Design review of a nanobody against a Methylobacterium DUF6894 protein

The target was a DUF6894 domain-containing protein from Methylobacterium, or possibly one domain of it: MTRFFFDVCSENERISDLEGSFCGNVGLAYREARQMISQMLSAPNETGFDWTAWWVEVMYPDRTTVFRVPFTMASAAG

The starting binder was a 120-residue nanobody (VHH): EVQLVESGGGLVQPGGSLTLSCAASGSISEFNLMAWYRQAPGKKRELVAEIKRSGSTKYMDSVKGRFTISRDNAKNSVYLQMNSLRAEDTAVYYCAALKLSGRTGLDEHWGQGTLVTVSS

Co-folded model of the target and the binder:
């Protein structure tokens, strides 16, 4: 079990995940990131907010990046 | 809970100017994005201008060079300066504020709108 942090990012914005989540491995952290994106894309979006340039940045506790999951990945998998 | 109230709409001649204001009941520094949208009768609501927390701005093509979005964090207000107004700018203008909440997603706050009519 490792604590991973799931920041929501764009080029100029970062929304920090202050709590993190325990995941058994990197593959489970990837699934968590994809589920997170799916939930955010399913939420009401009356403004038509464009997630195209956004991603989830998955990090270790020392804030080193493990990987990124672009929001467009969920759209492309459609 | 933040409330947004628009003001400054009215009747104006083509080529004229208006300044729209959006007053928030609380701090606007917490929002990732604030924006002006407009909706003309029988049309979809469209983004007019946005301003990010960083100060970065974007404009729809048809208003670029004519409209300016700005904000004043001390007054908890966002403004839309509209110059060289045209009949096609006639719409109800809405202020929106967006807070990105990480795992909970997008929190959208909307004002009630202010009518801008551009007519000779």
């Amino acid at each position: 079990m490792t604590r991973f942090f799931f920041d929501v990012c764009s080029e100029n914005e970062r929304i920090s995940d202050l709590e993190g989540s325990f995941c058994g491995n990197v593959g489970l952290a990837y699934r968590e990131a994809r589920q997170m994106i799916s939930q955010m894309l399913s939420a009401p979006n009356e403004t038509g907010f464009d997630w195209t340039a956004w991603w989830v940045e998955v990090m270790y506790p020392d804030r080193t990046t493990v990987f990124r999951v672009p929001f467009t990945m969920a759209s492309a998998a459609g | 809970e933040v409330q947004l109230v628009e003001s400054g709409g009215g009747l104006v001649q083509p080529g004229g100017s208006l300044t729209l204001s959006c007053a928030a009941s609380g701090s606007i520094s917490e929002f990732n994005l604030m924006a002006w949208y407009r909706q003309a009768p029988g049309k979809k609501r469209e983004l007019v201008a946005e301003i990010k927390r960083s100060g970065s701005t974007k404009y729809m093509d048809s208003v670029k060079g004519r409209f300016t979005i700005s904000r004043d964090n001390a007054k908890n207000s966002v403004y839309l300066q509209m110059n060289s107004l045209r009949a096609e700018d006639t719409a109800v203008y809405y202020c929106a504020a967006l807070k990105l909440s990480g795992r909970t997603g997008l929190d959208e706050h909307w004002g009630q709108g202010t009518l801008v009519t551009v007519s000779s």

The site on the target took in strand residues F6, V8, E13, I15 and S21, helix residues E32, M36, Q39 and M40, and loop residues N12, S16, D17, A43, P44, N45, E46, T47, F49, W51 and W54. Residues are numbered sequentially along each chain, without an antibody numbering scheme. All structures and binding effects described here were computed, and none was measured at the bench. Each trial made one edit to the incumbent, meaning the best design at that point, and was judged against it.

Trial 1 made the edit A96L at the base of the binder's CDR3. The starting design had no reliable placement on the target, so no contacts could be assigned to A96. The predicted effect was a looser hold, and the edit was dropped. The variant could not be placed reliably either, which left the loss unexplained.

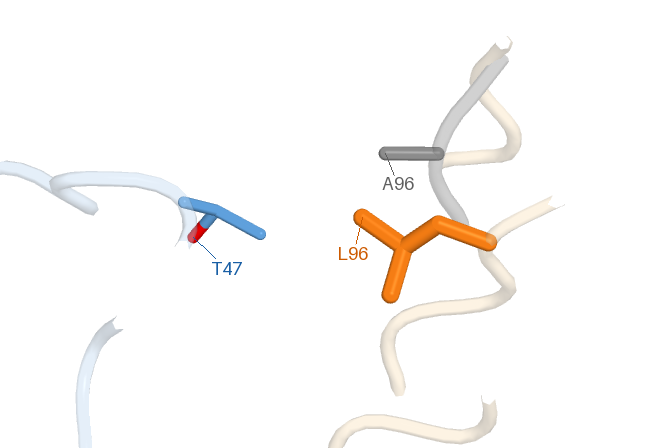
A96L is shown with target T47, with the old side chain in gray, the new one in orange and the target in blue. Here and below, any dashes link polar atoms that lie close in one sampled model; some don't hold up in repeat predictions, and the text doesn't count them.

Trial 2 tested R103M in CDR3, replacing an arginine whose partners were likewise undefined. The edit compromised the computed affinity, and arginine stayed. Methionine is long and flexible but uncharged. With the variant's position also uncertain, the result could not be tied to a contact.

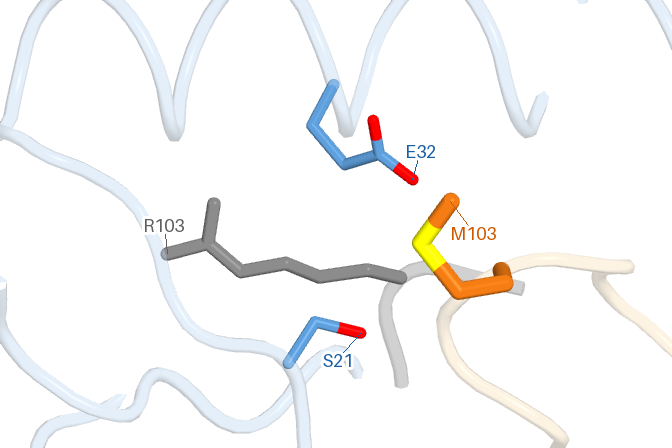
R103M is shown with target S21 and E32, with the old binder laid onto the new pose.

Trial 3 replaced the same arginine with a short, branched side chain, R103V. According to the model, binding decreased, so the starting design remained the incumbent. Again there was no dependable complex from which to read a cause.

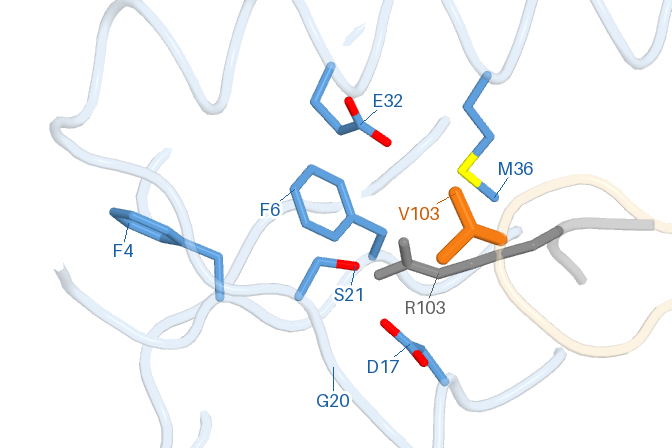
R103V is shown with target residues including D17, S21, E32 and M36.

Trial 4 made L100I in CDR3, at a leucine with no assignable contacts. The edit improved the predicted grip and was carried forward. The binder now took a well-defined position, with I100 against target I15, F49, W51 and W54. Since leucine and isoleucine are isomers, the likely reason was shape: a branch nearer the backbone may have fitted this largely aromatic cluster better, or steadied the loop.

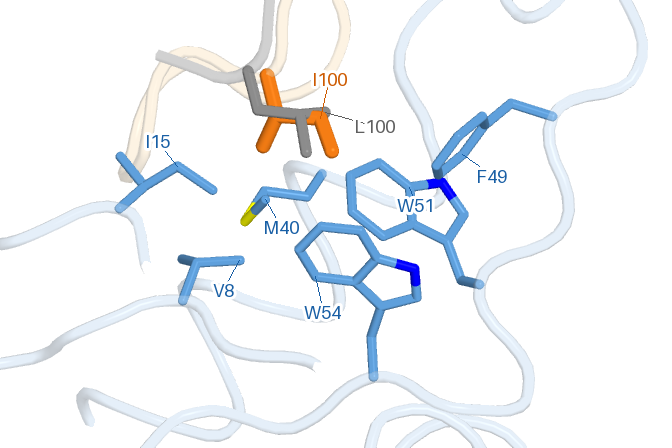
L100I is shown with target V8, I15, M40, F49, W51 and W54.

Trial 5 tested R103L. In the new incumbent, binder R103 formed salt bridges with target D17 and E32, hydrogen-bonded to S21 and lay against M36. Leucine made the binder less sticky in the prediction and was not kept. The variant lost its clear placement, plausibly because a hydrocarbon side chain could satisfy neither the acids nor the serine.

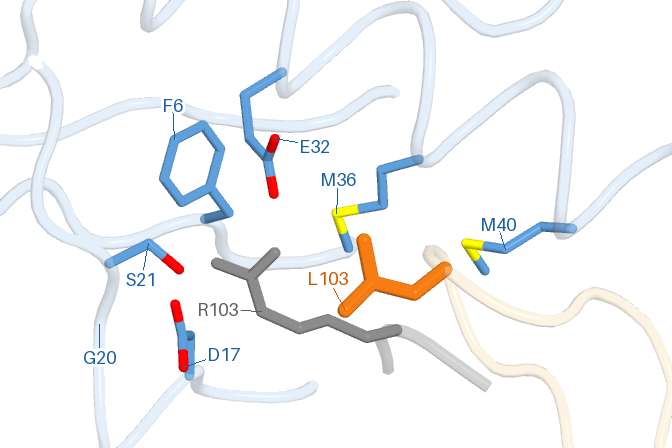
R103L is shown on the earlier design's pose, with target residues including D17, S21, E32 and M36.

Trial 6 reversed a CDR3 charge with E108R. Binder E108 had rested against target N45, E46 and T47, hydrogen-bonding to the backbone of E46 and T47 and to the T47 side chain. Predicted binding deteriorated sharply, and the incumbent stood. No trustworthy pose remained. A carboxylate can accept hydrogen bonds from backbone amides, whereas arginine is a bulkier donor, which probably outweighed any attraction to target E46.

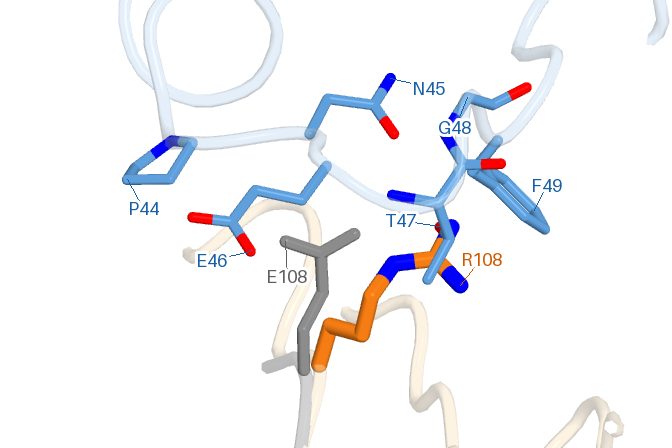
E108R is shown on the earlier design's pose, with target residues P44 through F49.

Trial 7 tried E108Q at the same loop-binding glutamate, keeping its size and removing its charge. The modelled hold was looser, and glutamate was retained. This variant also lacked a reliable placement. Together with E108R, it suggested that the target loop preferred a charged hydrogen-bond acceptor, for which a neutral amide was a poor substitute.

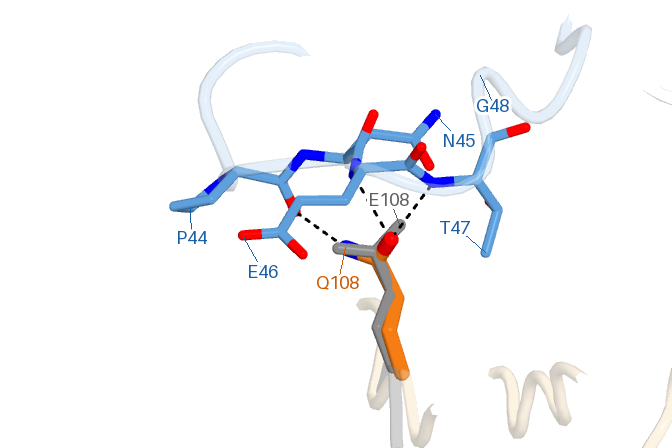
E108Q is shown with target P44, N45, E46, T47 and G48.

Trial 8 made L106Y in CDR3, where the leucine had leaned on target F49. Tyrosine lowered the expected affinity and was set aside. The complex was too uncertain to give new contacts, though a rigid ring with a polar tip may have fitted poorly in the leucine's space.

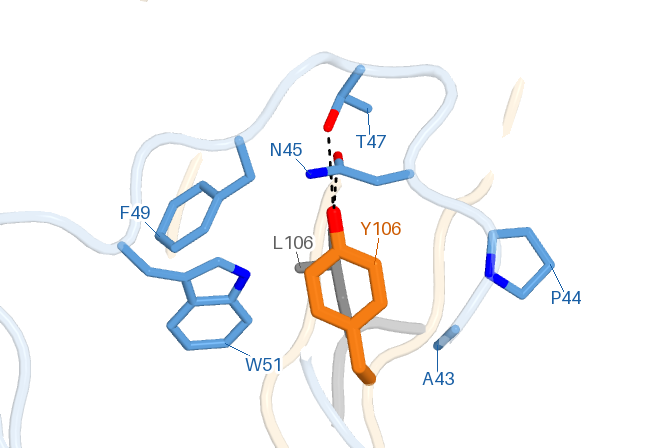
L106Y is shown with target A43, P44, N45, T47, F49 and W51.

Trial 9 moved to CDR2 with R53K, at an arginine that formed a salt bridge with target E13. According to the model, binding was essentially unaffected, and the incumbent kept its arginine. The lysine made no consistent contact with the target, so this salt bridge appeared to contribute little.

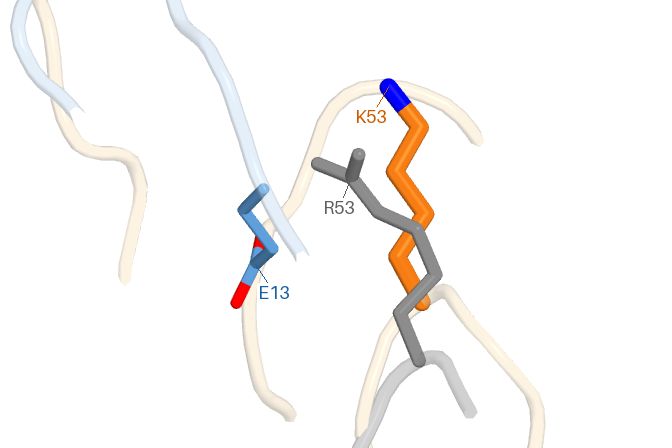
R53K is shown with target E13.

Trial 10 added a side chain in CDR3 with G102L. The glycine had only grazed target V8, I15, M36 and M40. The edit greatly improved the predicted grip, and the variant became the incumbent. L102 settled against target V8, I15, D17 and M36. It probably filled a mostly hydrophobic gap between the strands and the helix, burying surface that glycine could not cover.

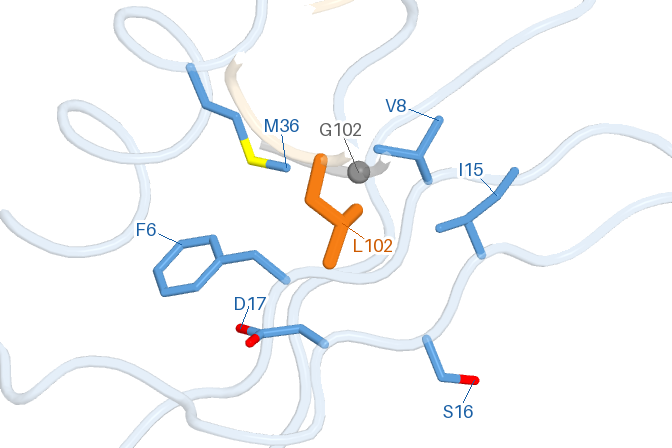
G102L is shown with target F6, V8, I15, S16, D17 and M36.

Trial 11 made S101V at the neighboring binder position, where serine had only slight contact with target M40. Valine made the binder stickier in the prediction and was carried forward. It too merely brushed M40, so the contacts did not explain the gain. A beta-branched residue may have helped hold the loop in shape between binder I100 and L102.

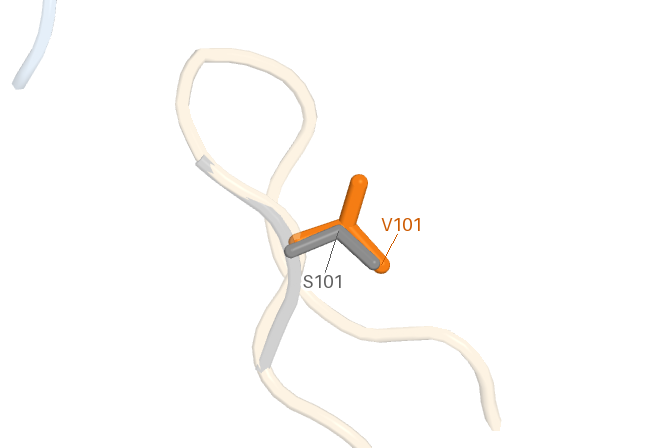
S101V is shown with no target residue near enough to be drawn.

Trial 12 tested I100M, at the isoleucine seated among target I15, F49, W51 and W54. Computed binding deteriorated, and isoleucine stayed. Methionine reached the same residues, while elsewhere binder K52 gained contact with target E13 and binder L106 lost contact with target N45. As both leucine and methionine ranked below isoleucine, the position seemed to reward a beta-branched shape beyond hydrophobicity alone.

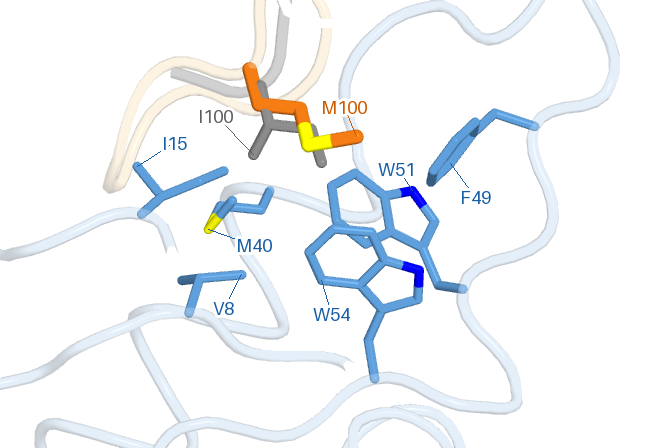
I100M is shown with target V8, I15, M40, F49, W51 and W54.

Trial 13 made L106I, at a leucine that in this incumbent touched target N45, F49 and W51. The predicted hold was looser, and the edit was dropped. Isoleucine kept both aromatic partners but lost N45. Moving the branch toward the backbone probably cost it that reach, so the same exchange that helped at binder position 100 did not transfer here.

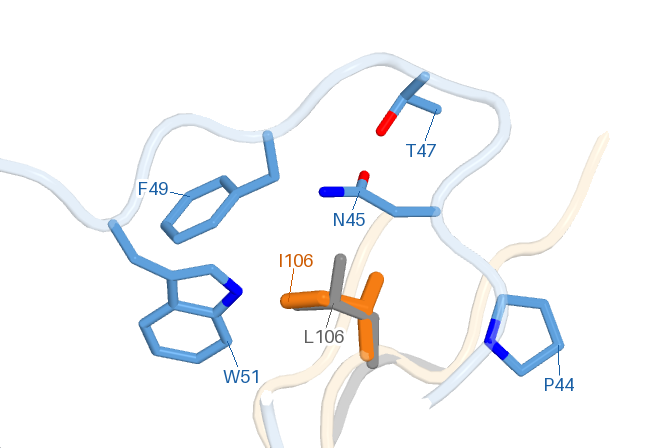
L106I is shown with target P44, N45, T47, F49 and W51.

Trial 14 repeated R103L, now in a binder carrying V101 and L102. Here the arginine formed a salt bridge with target E32, hydrogen-bonded to S21 and lay against M36. The computed affinity was again compromised, and arginine was retained. Leucine preserved the M36 contact, and its backbone hydrogen-bonded to target Q39, but the links to E32 and S21 were gone. An inability to make those polar links could account for methionine, valine and leucine all falling short at this position.

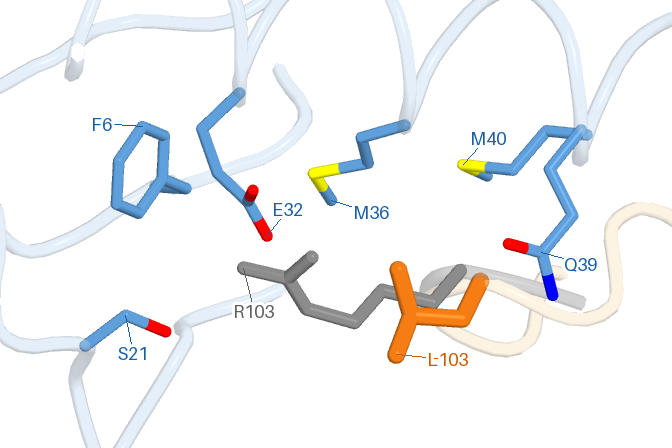
R103L is shown with target F6, S21, E32, M36, Q39 and M40.

Trial 15 shortened a CDR3 side chain with L98V, where leucine had rested on target T47 and F49. According to the model, binding increased, and the variant became the incumbent. Valine touched the same residues, so the contacts gave no direct explanation. The smaller side chain may have let the target loop sit against the binder with less crowding.

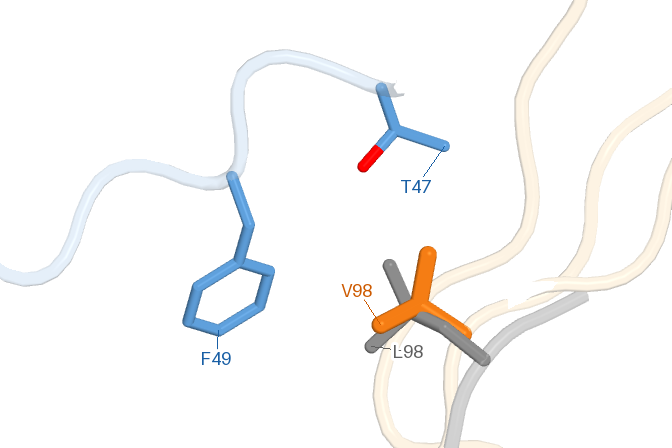
L98V is shown with target T47 and F49.

Trial 16 made G105E in CDR3, at a glycine that lightly touched target M40 and A43. The edit loosened the predicted grip severely and was discarded. Glutamate kept only a glancing contact with A43 and found no polar partner on the target. An unpaired charge at the interface may have been costly, or the loop may have needed glycine's backbone freedom; this trial could not separate the two.

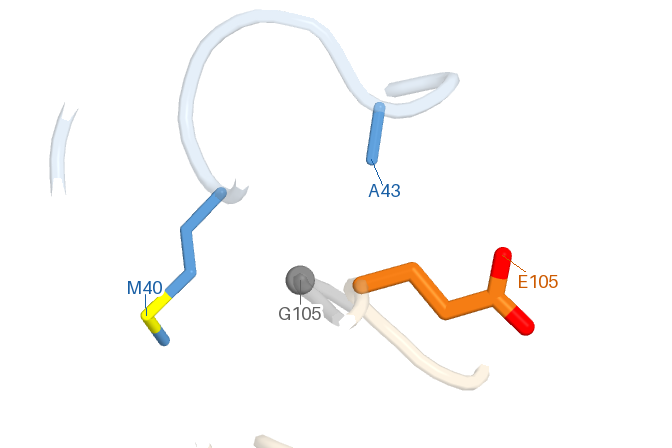
G105E is shown with target M40 and A43.

Trial 17 tested L106W, at the leucine lying against target N45, F49 and W51. Tryptophan made the binder far less sticky in the prediction, and leucine stayed. The new ring met F49 and W51 but not N45, and binder W110 lost its hydrogen bond to target E46. Its bulk probably disturbed the fit along the target loop. With tyrosine and isoleucine also worse, the space appeared closely matched to leucine.

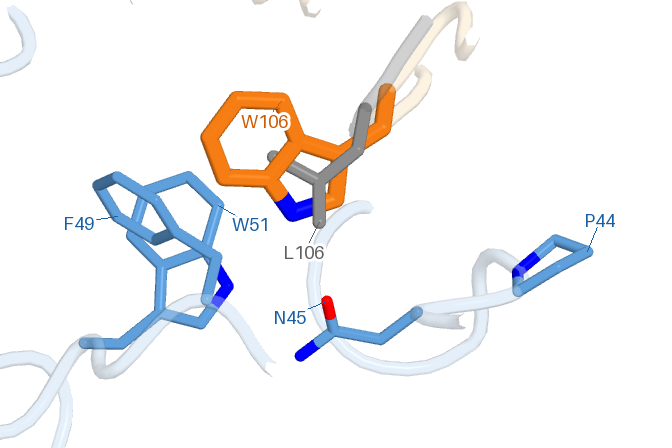
L106W is shown with target P44, N45, F49 and W51.

The best design overall combined L98V, L100I, S101V and G102L. Its predicted binding was far better than that of the start, and its interface was modelled with confidence. Its sequence was: EVQLVESGGGLVQPGGSLTLSCAASGSISEFNLMAWYRQAPGKKRELVAEIKRSGSTKYMDSVKGRFTISRDNAKNSVYLQMNSLRAEDTAVYYCAAVKIVLRTGLDEHWGQGTLVTVSS

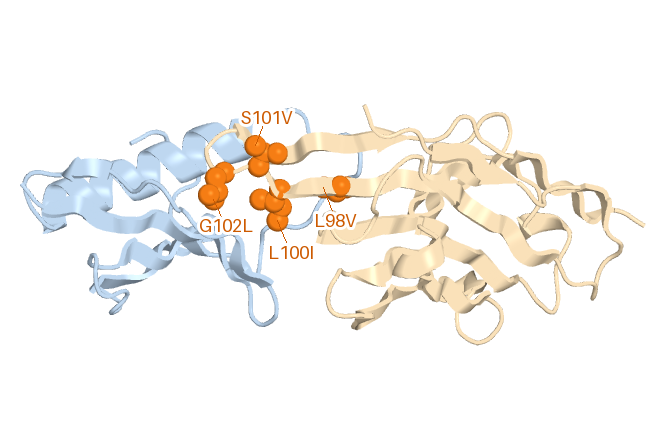
The whole final complex is shown with the target in pale blue, the binder in pale orange and the side chains that differ from the start as orange spheres.

The predictions favored a binder whose CDR3 covered the target's hydrophobic surface with aliphatic side chains of particular shapes. They preferred isoleucine at binder position 100, against target I15, F49, W51 and W54, and leucine at 102, against target V8, I15 and M36, where the largest gain arose. They also preferred valine at 98, on target T47 and F49, and leucine at 106, spanning target N45, F49 and W51. Valine at 101 helped despite having little contact.

Around that core, the predictions favored two charged anchors on the binder: arginine at 103 for target E32 and S21, and glutamate at 108 for the target backbone at E46 and T47. Binder position 53 tolerated lysine even though its salt bridge was lost. In the final model, binder N32 hydrogen-bonded to target E13, binder L33 touched target F49, and framework residues Y37 and W110 hydrogen-bonded to target T47 and E46 respectively, but no trial tested their importance. The predictions argued against hydrophobic replacements at binder position 103, glutamine or arginine at 108, methionine at 100, isoleucine or aromatic rings at 106, glutamate in place of G105 and, on the starting design at least, leucine in place of A96.